# Fitting a minibinder to a tail assembly chaperone

How do you cover a surface that mixes oily side chains with charged and polar ones? This site on a tail assembly chaperone from Actinoplanes rishiriensis presents all three, across several helices and a loop. A binder must shield the nonpolar groups from water without stranding the polar ones. Ours has 64 residues and two helices.

Target sequence: MPSFSLDDIRCAAEAKYGSTDIDLGSRIVKLLNPLRLPKTRRLALVAVQEKLNTEGADQEALLSEALTLVAESSPAAKALMSAVGDDLAVLVEIFARYSEGTQAGEASPSAG

Starting binder: MMSKKDILKAILVIALKIIVIAIKIAEAADGGGGNRRAARSYRRQYRRLRRQLRRLLRELKEED

Folding the sequences together gives this model.
């Protein structure tokens, strides 16, 4: 029976449930695949999404909360938000790429 | 009339919906019973949201 090293298991998990890595130059910020988040953070993310649908919602605060929930740590989330500032187009690209990476939680019908 | 800022905000809302629906698909697949029907419905929503996202991203690039 072949055994697997922990590094091999980590590489396999990262290949299937990979993070979205954003290089700020000074550091790399990892946004964790939603299926690797603990359940409490997944539920909080659902709540953030529901709040974004309400009128009068503070969208920037809610999106900042979403980043904090999916980032590897709060300091990583803060570094990312500081680097983005109020550049909404950059934030859009981050979330668009992150949402594409989450399809690893579903078997993709690539042959359509 | 949608401004560039409104298009960006719509993309962010849709991207987060996609993330949440992917979570719901995975959780429904782990559940038993009637969760299979819910999972199919979520997968259809996921595909529609992905098409919407691509259209908005294309529209955003054309506005630039």

All structures and binding changes here are computed predictions, not laboratory observations. Each trial makes swaps in the parent sequence, meaning the best binder so far, and is judged against it.

## The middle of the binder's first helix

Q: In which direction does A15I push predicted binding?

A: Upward. Binder Ala15 touches target Phe95, while isoleucine also reaches Ala96. The larger nonpolar side chain probably fills space that a methyl group leaves open. Elsewhere, binder Tyr46 gains a hydrogen bond to target Thr102. A15I joins the parent sequence.

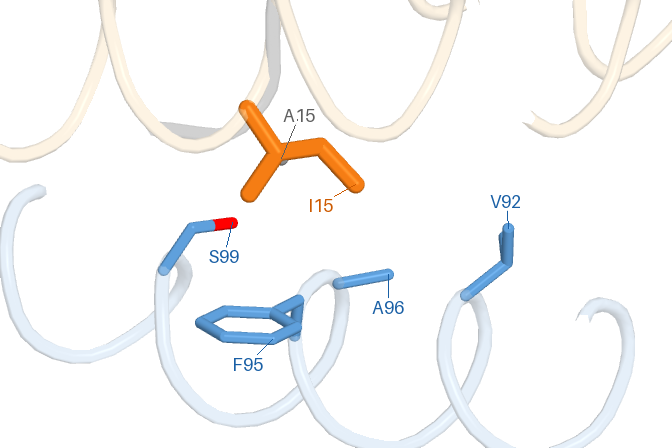
A15I, with the old side chain gray, the new one orange, and target Val92, Phe95, Ala96 and Ser99 blue. Each close-up shows one of several predicted models, with close polar atoms joined by dashes; the description keeps to bonds found in a majority of the models.

Q: Would L12A/I25T be a gain or a loss for binding?

A: A predicted loss. Binder Leu12 nestles against target Leu63, Leu91, Val92 and Phe95, whereas alanine keeps only Leu63. Binder position 25 has no lasting target contact either way, so the shortened leucine is the likelier cause.

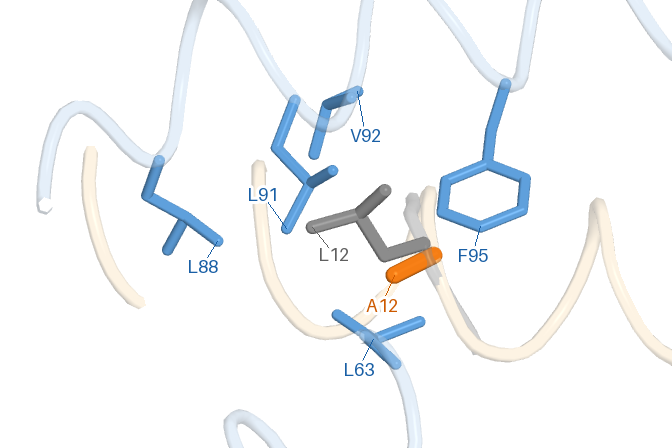
L12A beside target Leu63, Leu91, Val92 and Phe95.

Q: Suppose someone swaps in L12A/Y46L. Is that an upgrade?

A: No, a predicted downgrade. Binder Ala12 again retains only target Leu63. On the binder's second helix, Leu46 lacks tyrosine's hydroxyl, loses the hydrogen bond to target Thr102 and merely grazes Glu106. Either swap could contribute.

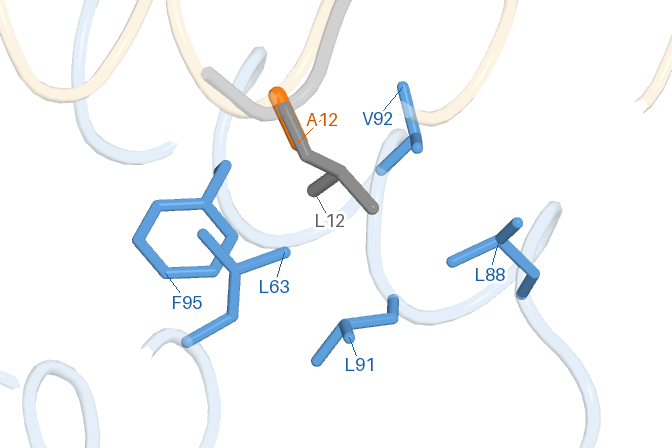
L12A among target Leu63, Leu88, Val92 and Phe95.

Q: Is the L12I/K17Y variant a poorer binder than the parent sequence?

A: Yes, it is modelled as poorer. Binder Ile12 gives up target Leu91 and Phe95 and picks up Gln59, suggesting that branching matters even at equal size. Binder Tyr17 keeps lysine's contact with target Gln49 and adds a hydrogen bond to Asn53, yet the pair falls short.

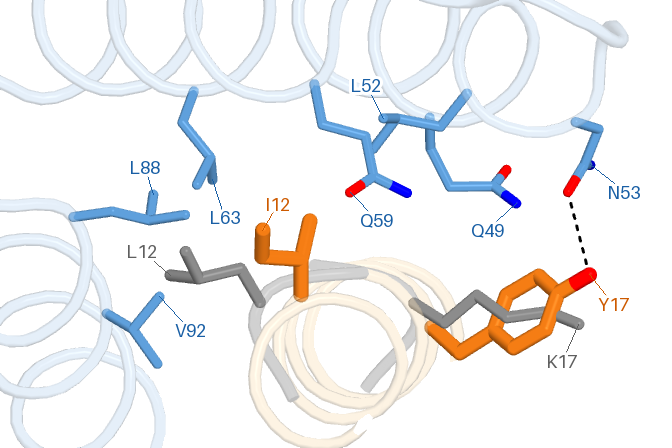
L12I/K17Y with target Gln49, Asn53, Gln59, Leu63 and Val92.

## Toward the target's Pro34 loop

Q: Would K5E/V20F/I23V be preferred over the parent sequence?

A: No, the parent sequence is predicted to bind far better. There, binder Lys5 meets target Leu88, Val20 meets target Val46 and Gln49, and Ile23 meets target Pro34 and Arg42. The variant cannot be placed reliably, so its contacts offer no explanation. Reversed charge, a crowding ring and a shortened side chain are all possible causes.

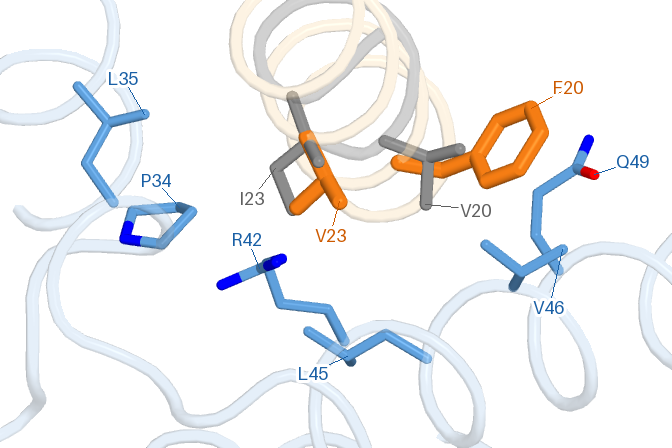
V20F/I23V with target Pro34, Arg42, Val46 and Gln49.

Q: Is predicted binding preserved, improved or reduced following I19A/R43K/Y46L?

A: Greatly reduced. Binder Ile19 rests against target Pro34, Tyr98 and Ser99, bridging loop and helix, while alanine only brushes Pro34, Leu45 and Tyr98. Binder positions 43 and 46 both loosen from target Glu106, and the hydrogen bond to Thr102 disappears. These losses may add up, despite a new salt bridge from binder Lys9 to target Glu60.

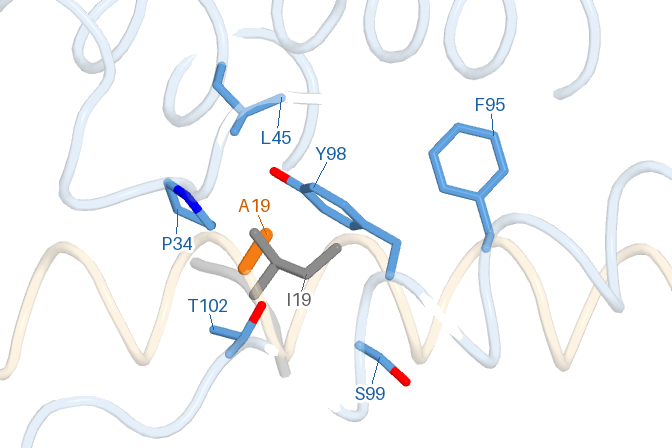
I19A facing target Pro34, Leu45, Tyr98 and Ser99.

## Around target Leu63, Leu88 and Val92

Q: In which direction does L12A alone push computed binding?

A: Downward. Binder Ala12 still touches target Leu63 but no longer reaches Leu91, Val92 or Phe95. This isolates the swap's cost in the current parent sequence, probably a nonpolar gap that neighbouring side chains leave unfilled.

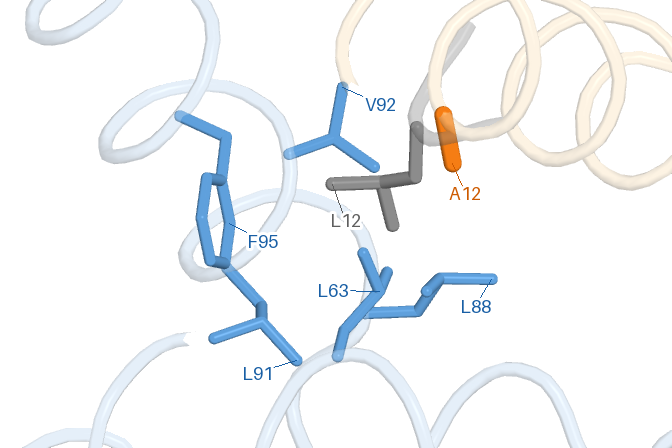
L12A near target Leu63, Leu91, Val92 and Phe95.

Q: Would L8E/I23L be a gain or a loss for predicted binding?

A: Neither one. Binder Glu8 keeps leucine's contacts with target Leu88, Ala89 and Val92, adding a hydrogen bond to the Ala89 backbone. Binder Leu23 adds target Leu35 to Pro34 and Arg42, but the salt bridge from binder Glu27 to target Arg42 breaks. Gains and losses may cancel, and the parent sequence stays.

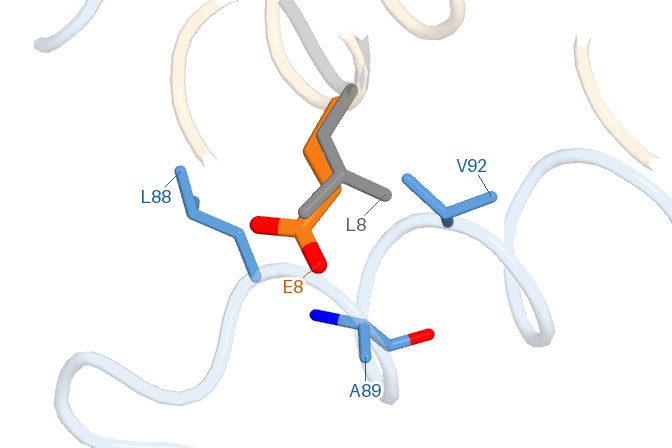
L8E against target Leu88, Ala89 and Val92.

Q: Suppose someone swaps in M1S/K9I/Y46N. Is that an upgrade?

A: Yes, a predicted upgrade. Binder Ile9 keeps lysine's contact with target Leu88 and adds Gln59, and its uncharged side chain may suit that leucine better. Binder Lys5 gains a salt bridge to target Glu60, and binder Lys17 a hydrogen bond to target Asn53. Neither Ser1 nor Asn46 in the binder steadily touches the target, so the tyrosine's contacts appear dispensable here. No single swap can take the credit, and all three carry forward.

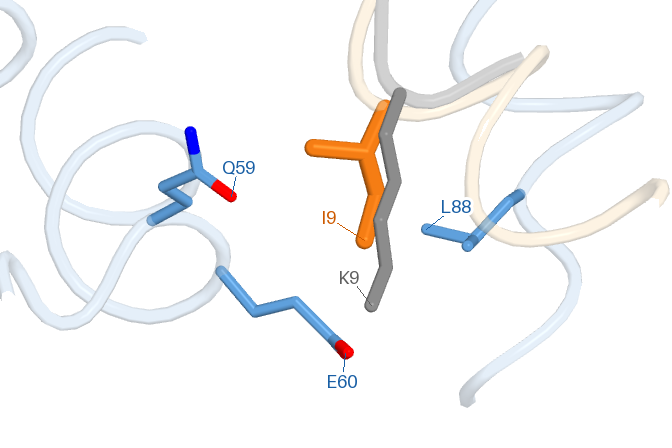
K9I beside target Gln59, Glu60 and Leu88.

## Between target Phe95 and the loop

Q: Is L12A/I19V/D64Q a poorer binder than the parent sequence?

A: Yes, it is expected to be poorer. Binder Ala12 loses target Leu91 and Val92, while binder Val19, a carbon shorter than isoleucine, keeps target Pro34 and Tyr98 but loses Ser99. The binder's last residue has no steady contact either way, so thinner packing at 12, 19 or both seems responsible.

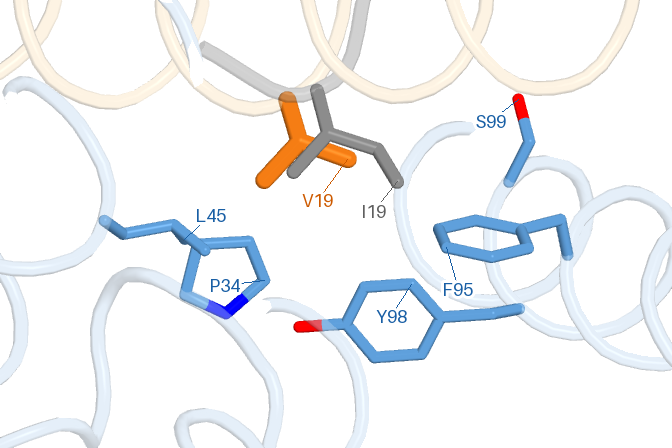
I19V with target Pro34, Tyr98 and Ser99.

Q: Would L12A/A26D be preferred over the parent sequence?

A: Yes, it is predicted to bind better. Binder Asp26 settles against target Leu35, which alanine only skims. Binder Ala12 again keeps just target Leu63, but now binder Val13 also reaches Leu63, and binder Leu16 trades target Gln49 for Phe95. These neighbours may cover for the missing leucine. A26D is not tested alone, so whether L12A helps here or is merely tolerated remains open. Both enter the parent sequence.

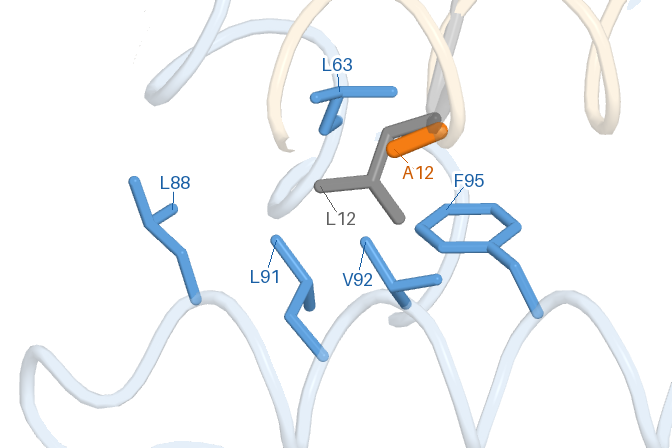
L12A alongside target Leu63, Leu91, Val92 and Phe95.

Q: Is modelled binding preserved, improved or reduced following I19A/K61A?

A: Reduced. Binder Ala19 keeps target Pro34 but lets go of Tyr98 and Ser99. Binder position 61 has no steady partner on the target before or after, which points toward the lost isoleucine.

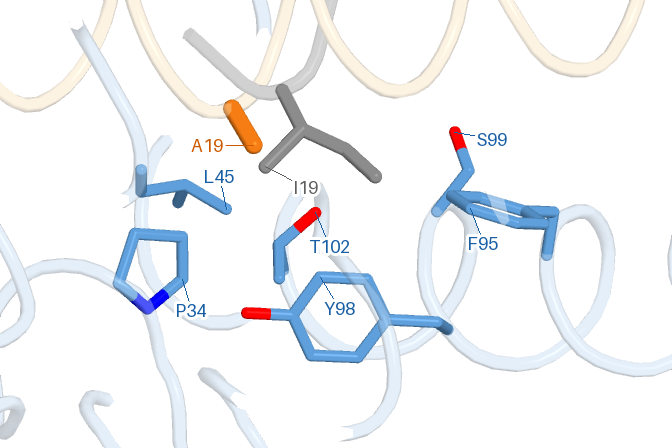
I19A near target Pro34, Phe95, Tyr98 and Ser99.

Q: In which direction does I19A alone push predicted binding?

A: Downward. The same contacts with target Tyr98 and Ser99 vanish, so the decline does not require K61A. Binder Leu16 also leaves target Phe95, and binder Lys17 loses its hydrogen bond to target Asn53. A methyl group seems too short to span the target's loop and helix.

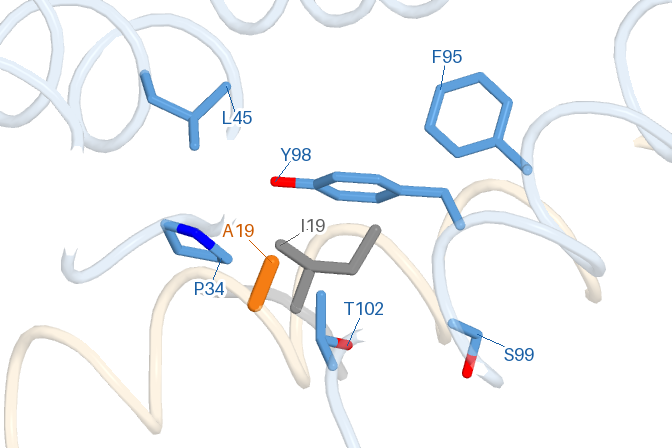
I19A among target Pro34, Tyr98, Ser99 and Thr102.

## Along the target helix from Leu88 to Gln103

Q: Would L8Y be a gain or a loss for computed binding?

A: Neither one. Binder Tyr8 lies against target Leu88, Ala89 and Val92, just as leucine does. The site apparently has room for a ring but offers it no new partner. The parent sequence keeps leucine.

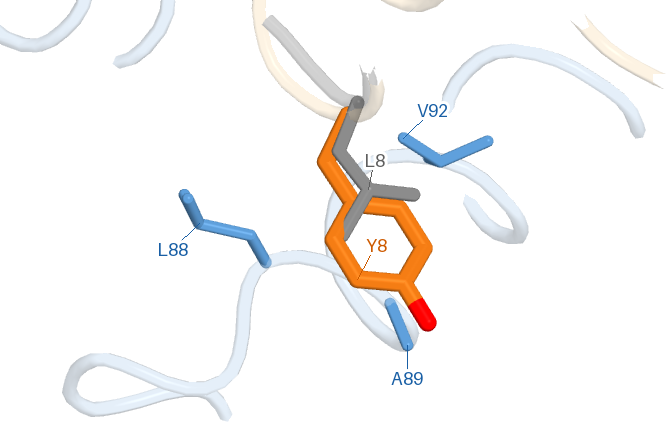
L8Y against target Leu88, Ala89 and Val92.

Q: Suppose someone swaps in I15A/N46H/R50V. Is that an upgrade?

A: No, a predicted downgrade. Binder Ala15 keeps target Phe95 but loses Ala96. Binder His46 and Val50 both lean on target Gln103, where their predecessors make little or no contact. The result fits the earlier benefit of isoleucine at 15, although the other swaps may share the cost.

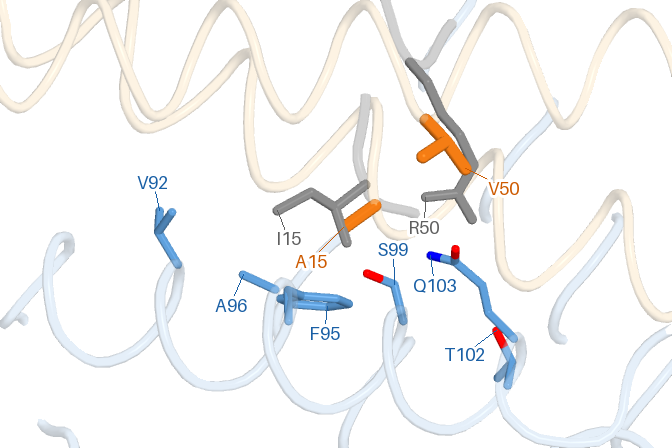
I15A/R50V with target Phe95, Ala96, Thr102 and Gln103.

Q: Is K5Q/L8R/L16M a poorer binder than the parent sequence?

A: Yes, poorer by prediction. Binder positions 5 and 8 keep their partners despite changing charge. Binder Met16 retains target Ala66 and Phe95 but exchanges Leu45 for Val48, Gln49 and Leu52, while binder Val13 loses target Leu52 and Leu63. The longer, more flexible methionine may unsettle nearby packing, though its effect is not isolated.

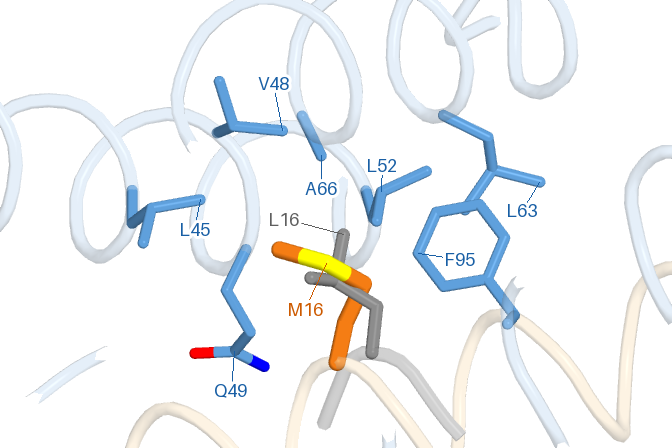
L16M amid target Leu45, Val48, Leu52, Ala66 and Phe95.

## The whole interface

The best design carries M1S/K9I/L12A/A15I/A26D/Y46N. It is predicted to bind far better than the starting binder, with a confidently modelled interface.

Final binder: SMSKKDILIAIAVIILKIIVIAIKIDEAADGGGGNRRAARSYRRQNRRLRRQLRRLLRELKEED

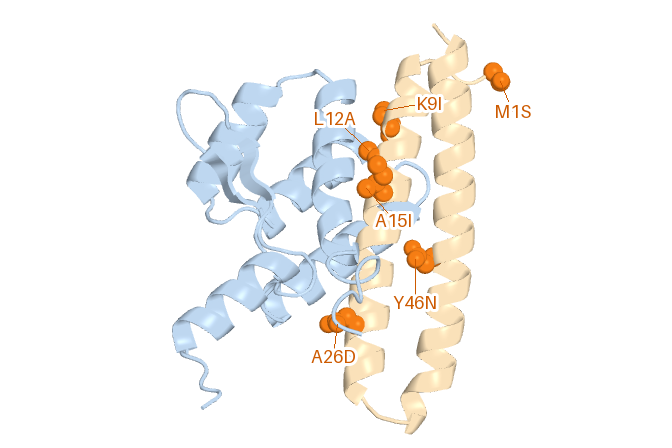
The final complex, with the target pale blue, the binder pale orange and side chains that differ from the start as orange spheres.

The predictions favor a largely nonpolar face along the binder's first helix. The clearest preferences are for isoleucine at 15, against target Phe95 and Ala96, and at 19, against target Pro34, Tyr98 and Ser99. Binder Ile9, Val13, Leu16, Val20 and Ile23 extend that face. Charged side chains border it in the model: binder Lys17 hydrogen-bonds to target Asn53, binder Asp26 touches target Leu35, and binder Glu27 pairs with target Arg42.

Binder position 8 is more forgiving, accepting leucine or tyrosine, and steady contacts from the second helix appear optional. The predictions argue against shrinking binder positions 15 or 19. Position 12 depends on context: leucine is favored in the only single-swap comparison, and alanine appears in an improved design only alongside Asp26, with neighbouring side chains moving onto target Leu63 and Phe95. Avoid removing nonpolar bulk there unless the rest of the modelled interface makes up for it.